# Editing a nanobody against a Daphniidae CSN8/PSMD8/EIF3K domain protein

The target was a CSN8/PSMD8/EIF3K domain-containing protein from Daphniidae, possibly just one domain of it. The modelled site was largely helical, mixing leucines and aromatic residues with lysines and glutamates.

Target sequence: MSSKVVLFESTAQELEKQELEGASGLALADLHSQLLSIYLCNFDLCNAKFLWKRISNEEKTTFPLLGQIWEVGQKLWLKEHNSVFNLLRNTSWPPSIEPYMSCLEENLRLKSLQLIGKAYLSITSATFTELVGYVDHPEDAEKLLAKLQEEQGWTCDSASQLIIPKRQTAQNVPLMRNEEQLQSLTQFVSFLEN

Starting nanobody (VHH): EVQLLESGGGEVQPGGSLRLSCAASGFTFDIYDMSWYRQAPGKQREWVSIIFYSGRTAYAESVKGRFTISRDNAKNTLYLQMSSLRAEDTAVYYCARETLNLAGLLGSSSDYWGQGTLVTVKP

The predicted pose of the binder on its target:
Amino acid sequence: MSSKVVLFESTAQELEKQELEGASGLALADLHSQLLSIYLCNFDLCNAKFLWKRISNEEKTTFPLLGQIWEVGQKLWLKEHNSVFNLLRNTSWPPSIEPYMSCLEENLRLKSLQLIGKAYLSITSATFTELVGYVDHPEDAEKLLAKLQEEQGWTCDSASQLIIPKRQTAQNVPLMRNEEQLQSLTQFVSFLEN
Amino acid sequence: EVQLLESGGGEVQPGGSLRLSCAASGFTFDIYDMSWYRQAPGKQREWVSIIFYSGRTAYAESVKGRFTISRDNAKNTLYLQMSSLRAEDTAVYYCARETLNLAGLLGSSSDYWGQGTLVTVKP
């Protein structure tokens, strides 16, 4: 059964309900911080932008965490993916937000893997490590590559240190799909590239 | 053959603690993300926590601050340390192996599950 990222879907629905019921002060800022982060980790940048616009300037000034979260959203909006990895690693997120930011990082890494699998005939180990956001943790890049080899059929030529993605699985999104699926993919890619 | 076996469940008083274990075999444990889920009587299975192969963790809001997920890659074992237990934590707890979902836009999916271990917190 296909679904969105559902790890936090019920939490988002409850937070949206509480916002409509009239939270205020610190409780509202905490609600907004969590909801904004959940939208970002799902790449729901439209709802993230709408939320950012409806948060008052007084709330933004009083609770600067909101601006830190939105900086991540701005980098996603501008498609500065390496900057997003750097922000996520170099920011100490409070416990109320940290799981959503971890989810965002992993989801962004999955998108990088999808791009590598579609765009590269081969890729150097160094470029792979950079694109998946593991420059400072090459051991994690090695584990990720091992999982890709075991699950997805990727290969690595140790003599040349080239990684060869499995192209035959790249047919998961048919090029002759109907307008709705193509439009959805185009909107997502256009948003991230802009 | 991939096998996951949970243990450590039992009865406990409110405010008590339990440590669940999940013994894994049949795969290269240290490269997979691992999760705990739970299912209370009459309810849908819900996600509790995940530990990524990198060591990063995430928790459902309902257990954050009370539960700690960990792994011992040398022993191929996943753990869930539960503290400050409440009656609503009563459920069968399952460990699961997460696999990459390169076909979707977001997320991961669980491909193997254990049989579960029962945790009962007395009312």

All structures and outcomes here were computed, not measured. Numbering runs sequentially along each chain and follows no antibody scheme. Each mutant was made from, and compared with, the current lead, which was initially the starting nanobody.

## CDR1, CDR3 and their surroundings

L102→T, in CDR3, gave a poorer predicted binder. The leucine had rested against target L113 and Q152, with its backbone hydrogen-bonded to Q114. The mutant could not be placed reliably, but a short, polar threonine plausibly covered that surface less well.

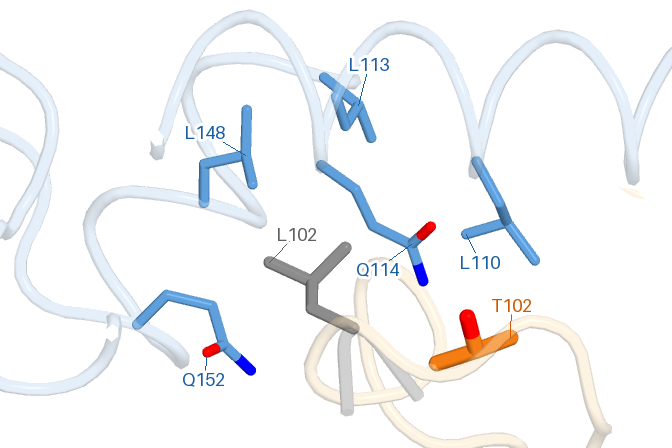
L102→T laid onto the earlier pose near target L113, Q114 and Q152, with the old side chain gray, the new one orange and target residues blue. Dashes in these pictures mark polar contacts in a single prediction; the discussion ignores those that don't recur across predictions.

With Y32→L in CDR1, predicted affinity fell sharply. The tyrosine had lain along target K147, E150 and E151 and hydrogen-bonded to E150. No dependable pose emerged for leucine, which lacks both the flat ring and the hydroxyl, so either loss could have mattered.

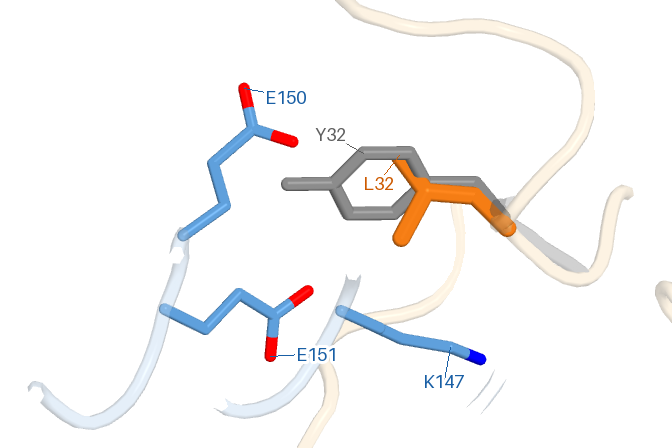
Y32→L laid onto the earlier pose beside target K147, E150 and E151.

L105→D, in CDR3, was predicted to be tolerated. Leucine had only grazed target F188, and aspartate similarly brushed K4 and Q114, suggesting a position exposed enough to accept a charge. With no net gain, the edit was not kept.

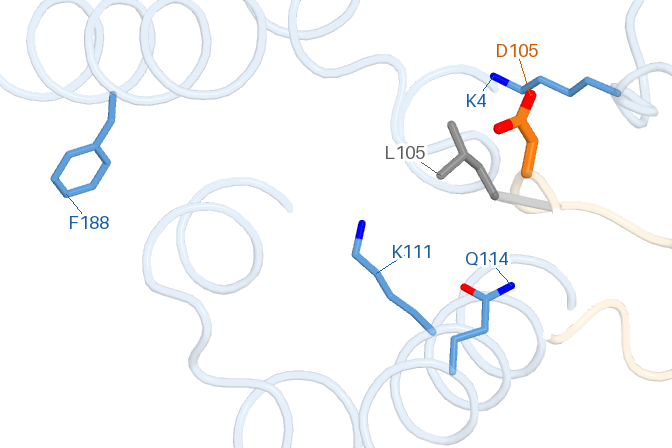
L105→D with target K4, K111, Q114 and F188.

I31→E, in CDR1, left predicted affinity about level. Isoleucine had leaned on target K143, A146 and K147. Glutamate might have been expected to pair with those lysines, but the nanobody took a different pose, in which it hydrogen-bonded to target N178. The tie therefore said little about glutamate at the original site, and the current lead stayed.

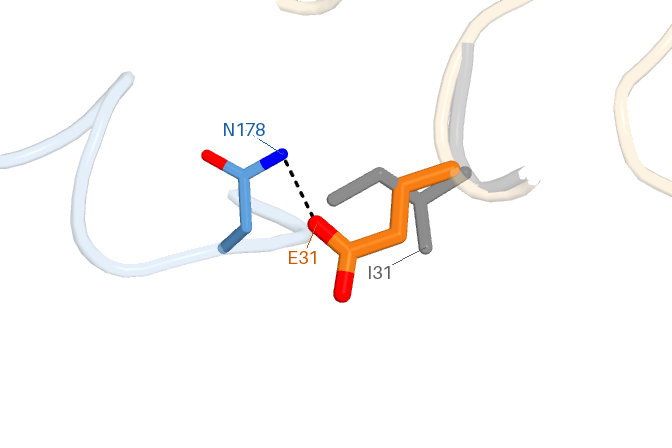
I31→E near target N178, with the old binder laid onto the new pose.

I31→R/A58→V was less likely to bind, by the model. Arginine may have been repelled by target K143 and K147, whereas binder A58, in CDR2, had no consistent contact to lose. Without a reliable pose or separate mutants, neither edit could be blamed alone.

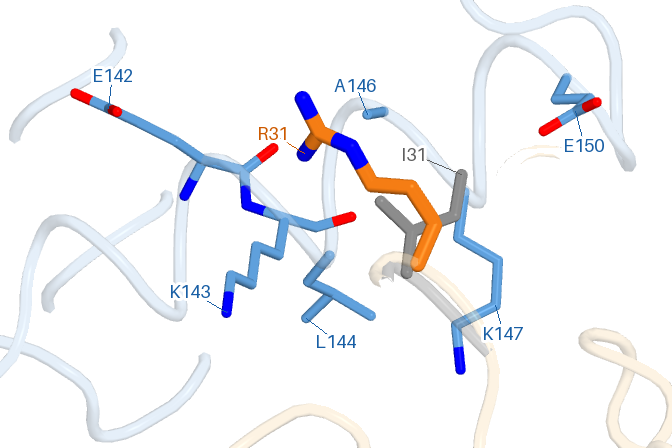
I31→R laid onto the earlier pose near target K143, A146 and K147.

The CDR3 pair L100→Y/G104→A was predicted to be neutral and was not adopted. Leucine had contacted target K147 and L148, while the larger tyrosine reached L110, L113, L144 and K147. Meanwhile, binder position 104 lost its backbone hydrogen bond to target Q114, and binder L102 came off target L113. The gains and losses may have cancelled.

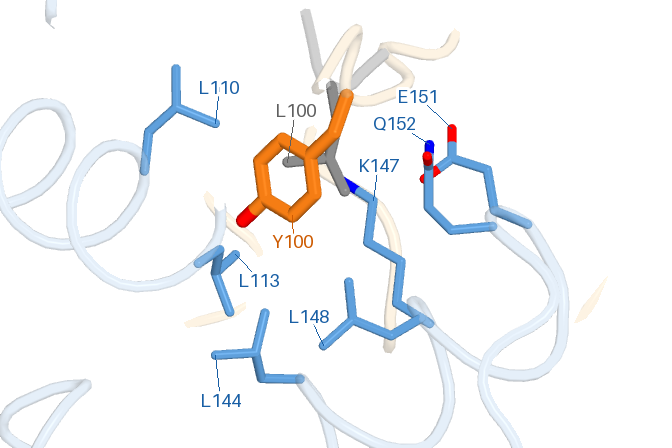
L100→Y among target L110, L113, L144, K147 and L148.

A103→V was predicted to be damaging. This CDR3 alanine had only skimmed target Q114, so lost contacts hardly explained the result, and the mutant had no trustworthy pose. A β-branched side chain may have crowded or constrained the loop.

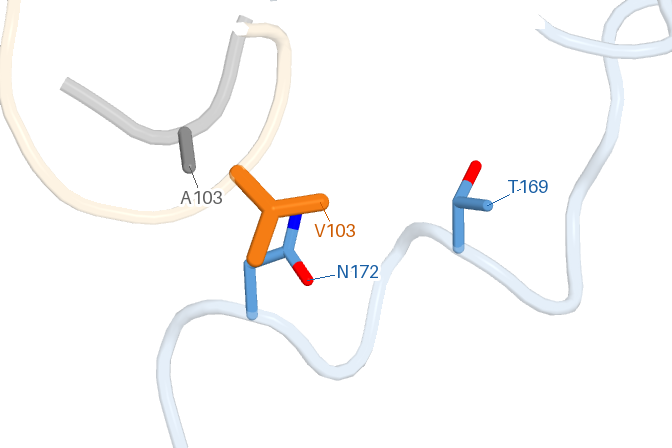
A103→V laid onto the earlier pose near target T169 and N172.

Predicted affinity fell with N101→M. The asparagine had made only marginal contact with target Q114, and the mutant's placement was uncertain. The contacts offered no explanation, although asparagine could have helped to shape CDR3.

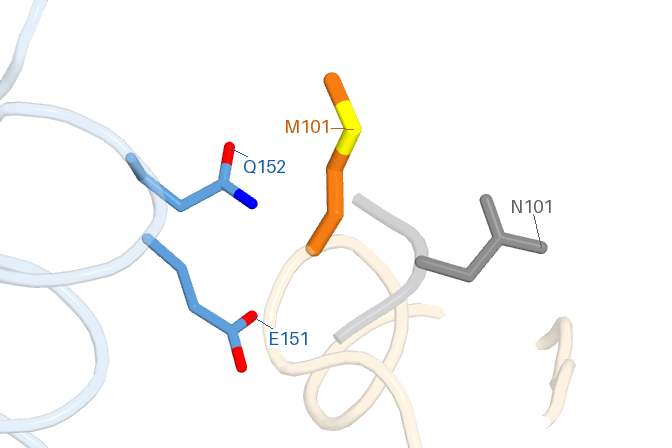
N101→M laid onto the earlier pose beside target E151 and Q152.

## CDR2 and the neighboring loops

T57→Y, in CDR2, made no real difference to predicted binding. Threonine had brushed target S102, and tyrosine made only glancing contact with E98 and S102. The ring apparently found nothing to settle against, and the starting design remained the current lead.

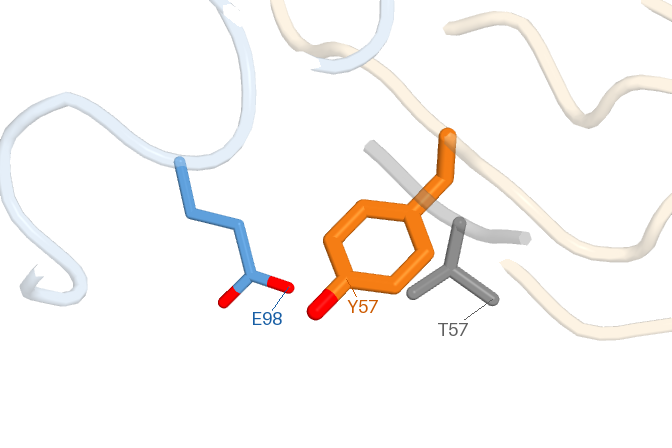
T57→Y near target E98.

Y53→F/A103→G was a better predicted binder and became the current lead. Removing the hydroxyl at binder position 53 cost a hydrogen bond to target Y134. The ring also lost contact with K147, but stayed against Y134, D140, K143 and L144. The new glycine lightly touched target L110 and Q114.

Elsewhere, binder E98 gained a backbone hydrogen bond to target K147, binder L105 met target L7, and binder T99 exchanged its hydrogen bond to target E151 for packing. Glycine may have let CDR3 settle more comfortably, which would fit the poor result with valine, but neither edit was tested alone.

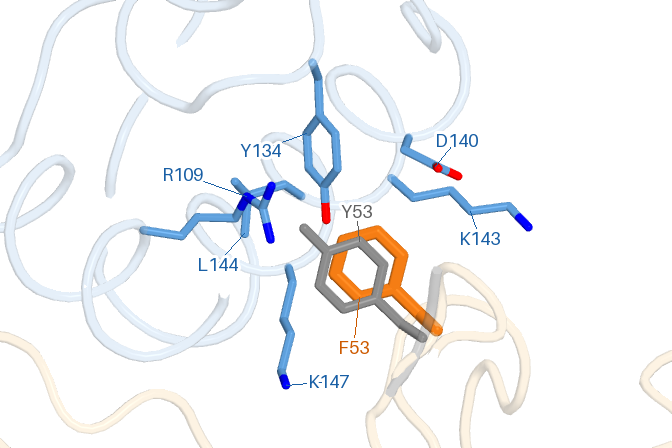
Y53→F with target Y134, D140, K143, L144 and K147.

With T99→D in CDR3, predicted affinity rose greatly, and the edit was carried forward. Both side chains lay against target E151, so aspartate brought like charges together. Binder D33 also lost its salt bridge to target K147 and sat near the acidic E106, while binder F53 slipped off target Y134 and L144. On the favorable side, hydrogen bonds formed from binder T28 to target E150 and from the binder I31 backbone to target K147. These contacts did not account for so large a gain, and an effect on loop conformation was only a possibility.

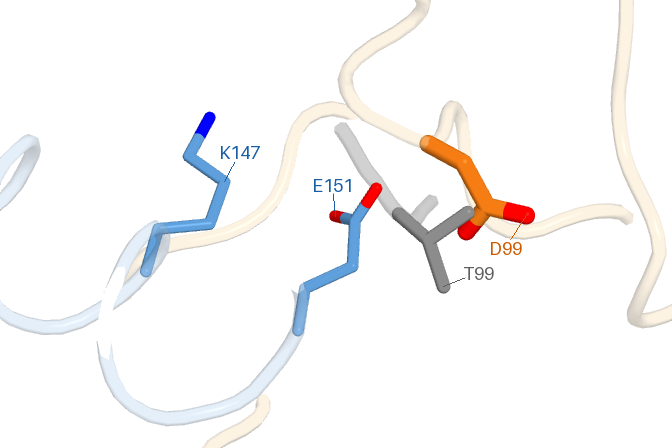
T99→D beside target K147 and E151.

D33→Y/L102→Y was predicted to be severely damaging. Binder Y33 replaced a like-charge approach to target E106 with a hydrogen bond, which looked helpful locally. Binder Y102 kept target L113 and Q114 but lost Q152, and binder L100 lost both its packing against target L110 and its backbone hydrogen bond to Q152. A bulky ring at 102 may have displaced this stretch of CDR3, though the edit at 33 could also have been responsible.

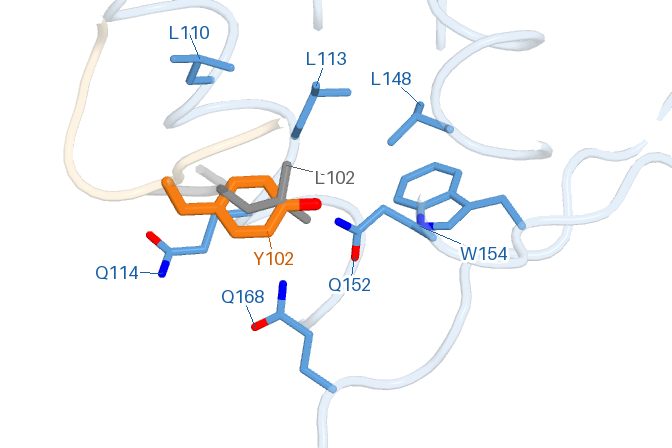
L102→Y among target L110, L113, Q114, Q152 and W154.

A58→I, in CDR2, was predicted to be advantageous and joined the current lead. Alanine by now touched target F8, and isoleucine extended that contact to S102 and C103, apparently filling spare room with nonpolar surface. Binder D33 regained its salt bridge to target K147, and binder F53 returned to target Y134 and L144. The similar valine had appeared in a poorer mutant, but alongside I31→R and in an earlier background, so that result had not ruled out a branched side chain here.

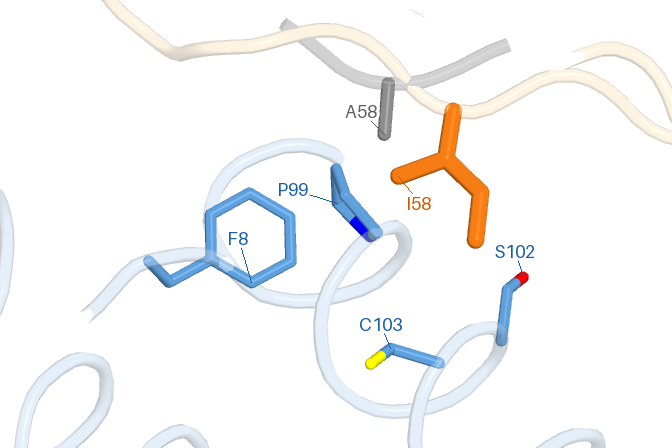
A58→I with target F8, P99, S102 and C103.

## The helix carrying target K143 to Q152

I31→Q/F52→Y was far less likely to bind, by the model. Where isoleucine had nestled against target K143, A146 and K147, glutamine only skirted A146, K147 and E150. Either ring at binder position 52 contacted target E106. The pose shifted, breaking the hydrogen bond from binder T28 to target E150 and separating binder W47 and F53 from target L7 and K147, respectively. Weaker nonpolar packing at 31 was a plausible cause, but the added hydroxyl at 52 could not be excluded.

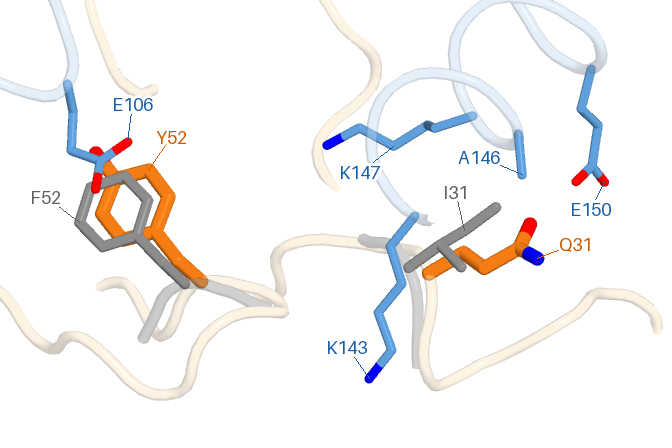
I31→Q/F52→Y with target E106, K143, A146, K147 and E150.

L100→G/L102→I produced a much poorer predicted binder. Glycine kept a backbone hydrogen bond to target E151, but lost the one to Q152 and all of leucine's packing against K147, L148 and E151. Isoleucine retained target Q152 while losing L113 and Q114. Both edits thinned the CDR3 interface, and their shares of the damage could not be separated.

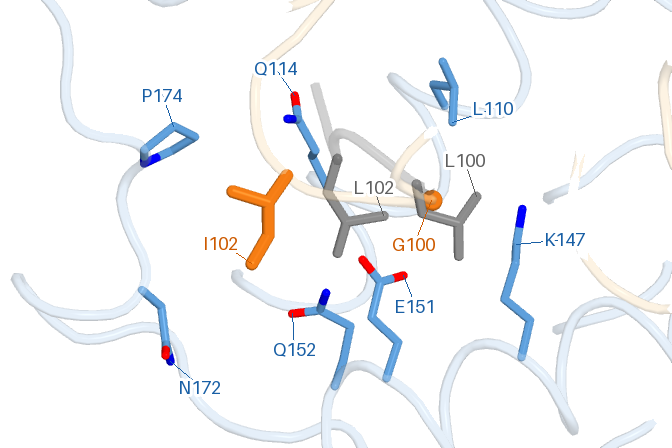
L100→G/L102→I near target L110, Q114, K147, E151 and Q152.

F53→N sent predicted affinity steeply down. The phenylalanine had spanned target Y134, D140, K143, L144 and K147, and no convincing pose was found without it. Tyrosine and phenylalanine had both been accommodated here, suggesting a need for a broad ring that the small, polar asparagine could not meet.

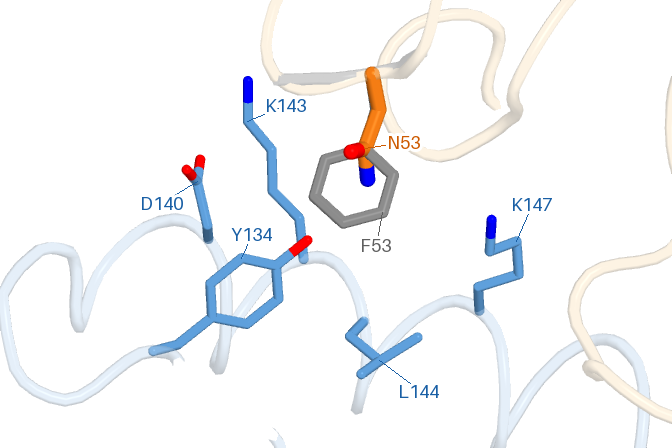
F53→N laid onto the earlier pose among target Y134, D140, K143, L144 and K147.

## The whole interface

The best design carried Y53→F/A58→I/T99→D/A103→G. It was a far better predicted binder than the start, with a confidently modelled interface.

Final sequence: EVQLLESGGGEVQPGGSLRLSCAASGFTFDIYDMSWYRQAPGKQREWVSIIFFSGRTIYAESVKGRFTISRDNAKNTLYLQMSSLRAEDTAVYYCAREDLNLGGLLGSSSDYWGQGTLVTVKP

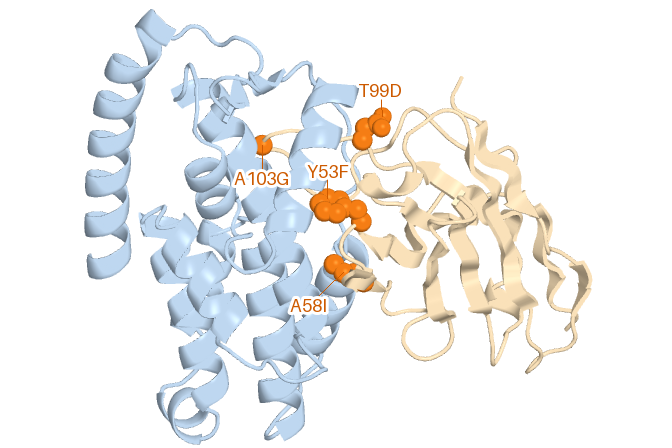
The final complex, with the target pale blue, the binder pale orange and side chains that differ from the start as orange spheres.

The predictions favored nonpolar and aromatic side chains along the target helix from K143 to Q152, probably because even its lysines and glutamates offer hydrocarbon stems to rest on. On the binder, that meant rings at 32 and 53, leucine at 102 and a large hydrophobic residue at 100, with isoleucine a sound choice at 31. Polar links completed this face, from binder T28 and Y32 to target E150 and from binder D33 to target K147.

Elsewhere on the binder, the model preferred isoleucine at 58, against target F8 and C103, and aspartate at 99, for reasons the contacts left unclear. Glycine at 103, whose backbone ultimately hydrogen-bonded to that of target L110, was favored together with F53.

The predictions argued against leucine at binder position 32, asparagine at 53, methionine at 101, threonine at 102 and valine at 103. Arginine or glutamine at 31, tyrosine at 33 or 52, glycine at 100, and tyrosine or isoleucine at 102 also looked risky, though each was seen only in a paired edit.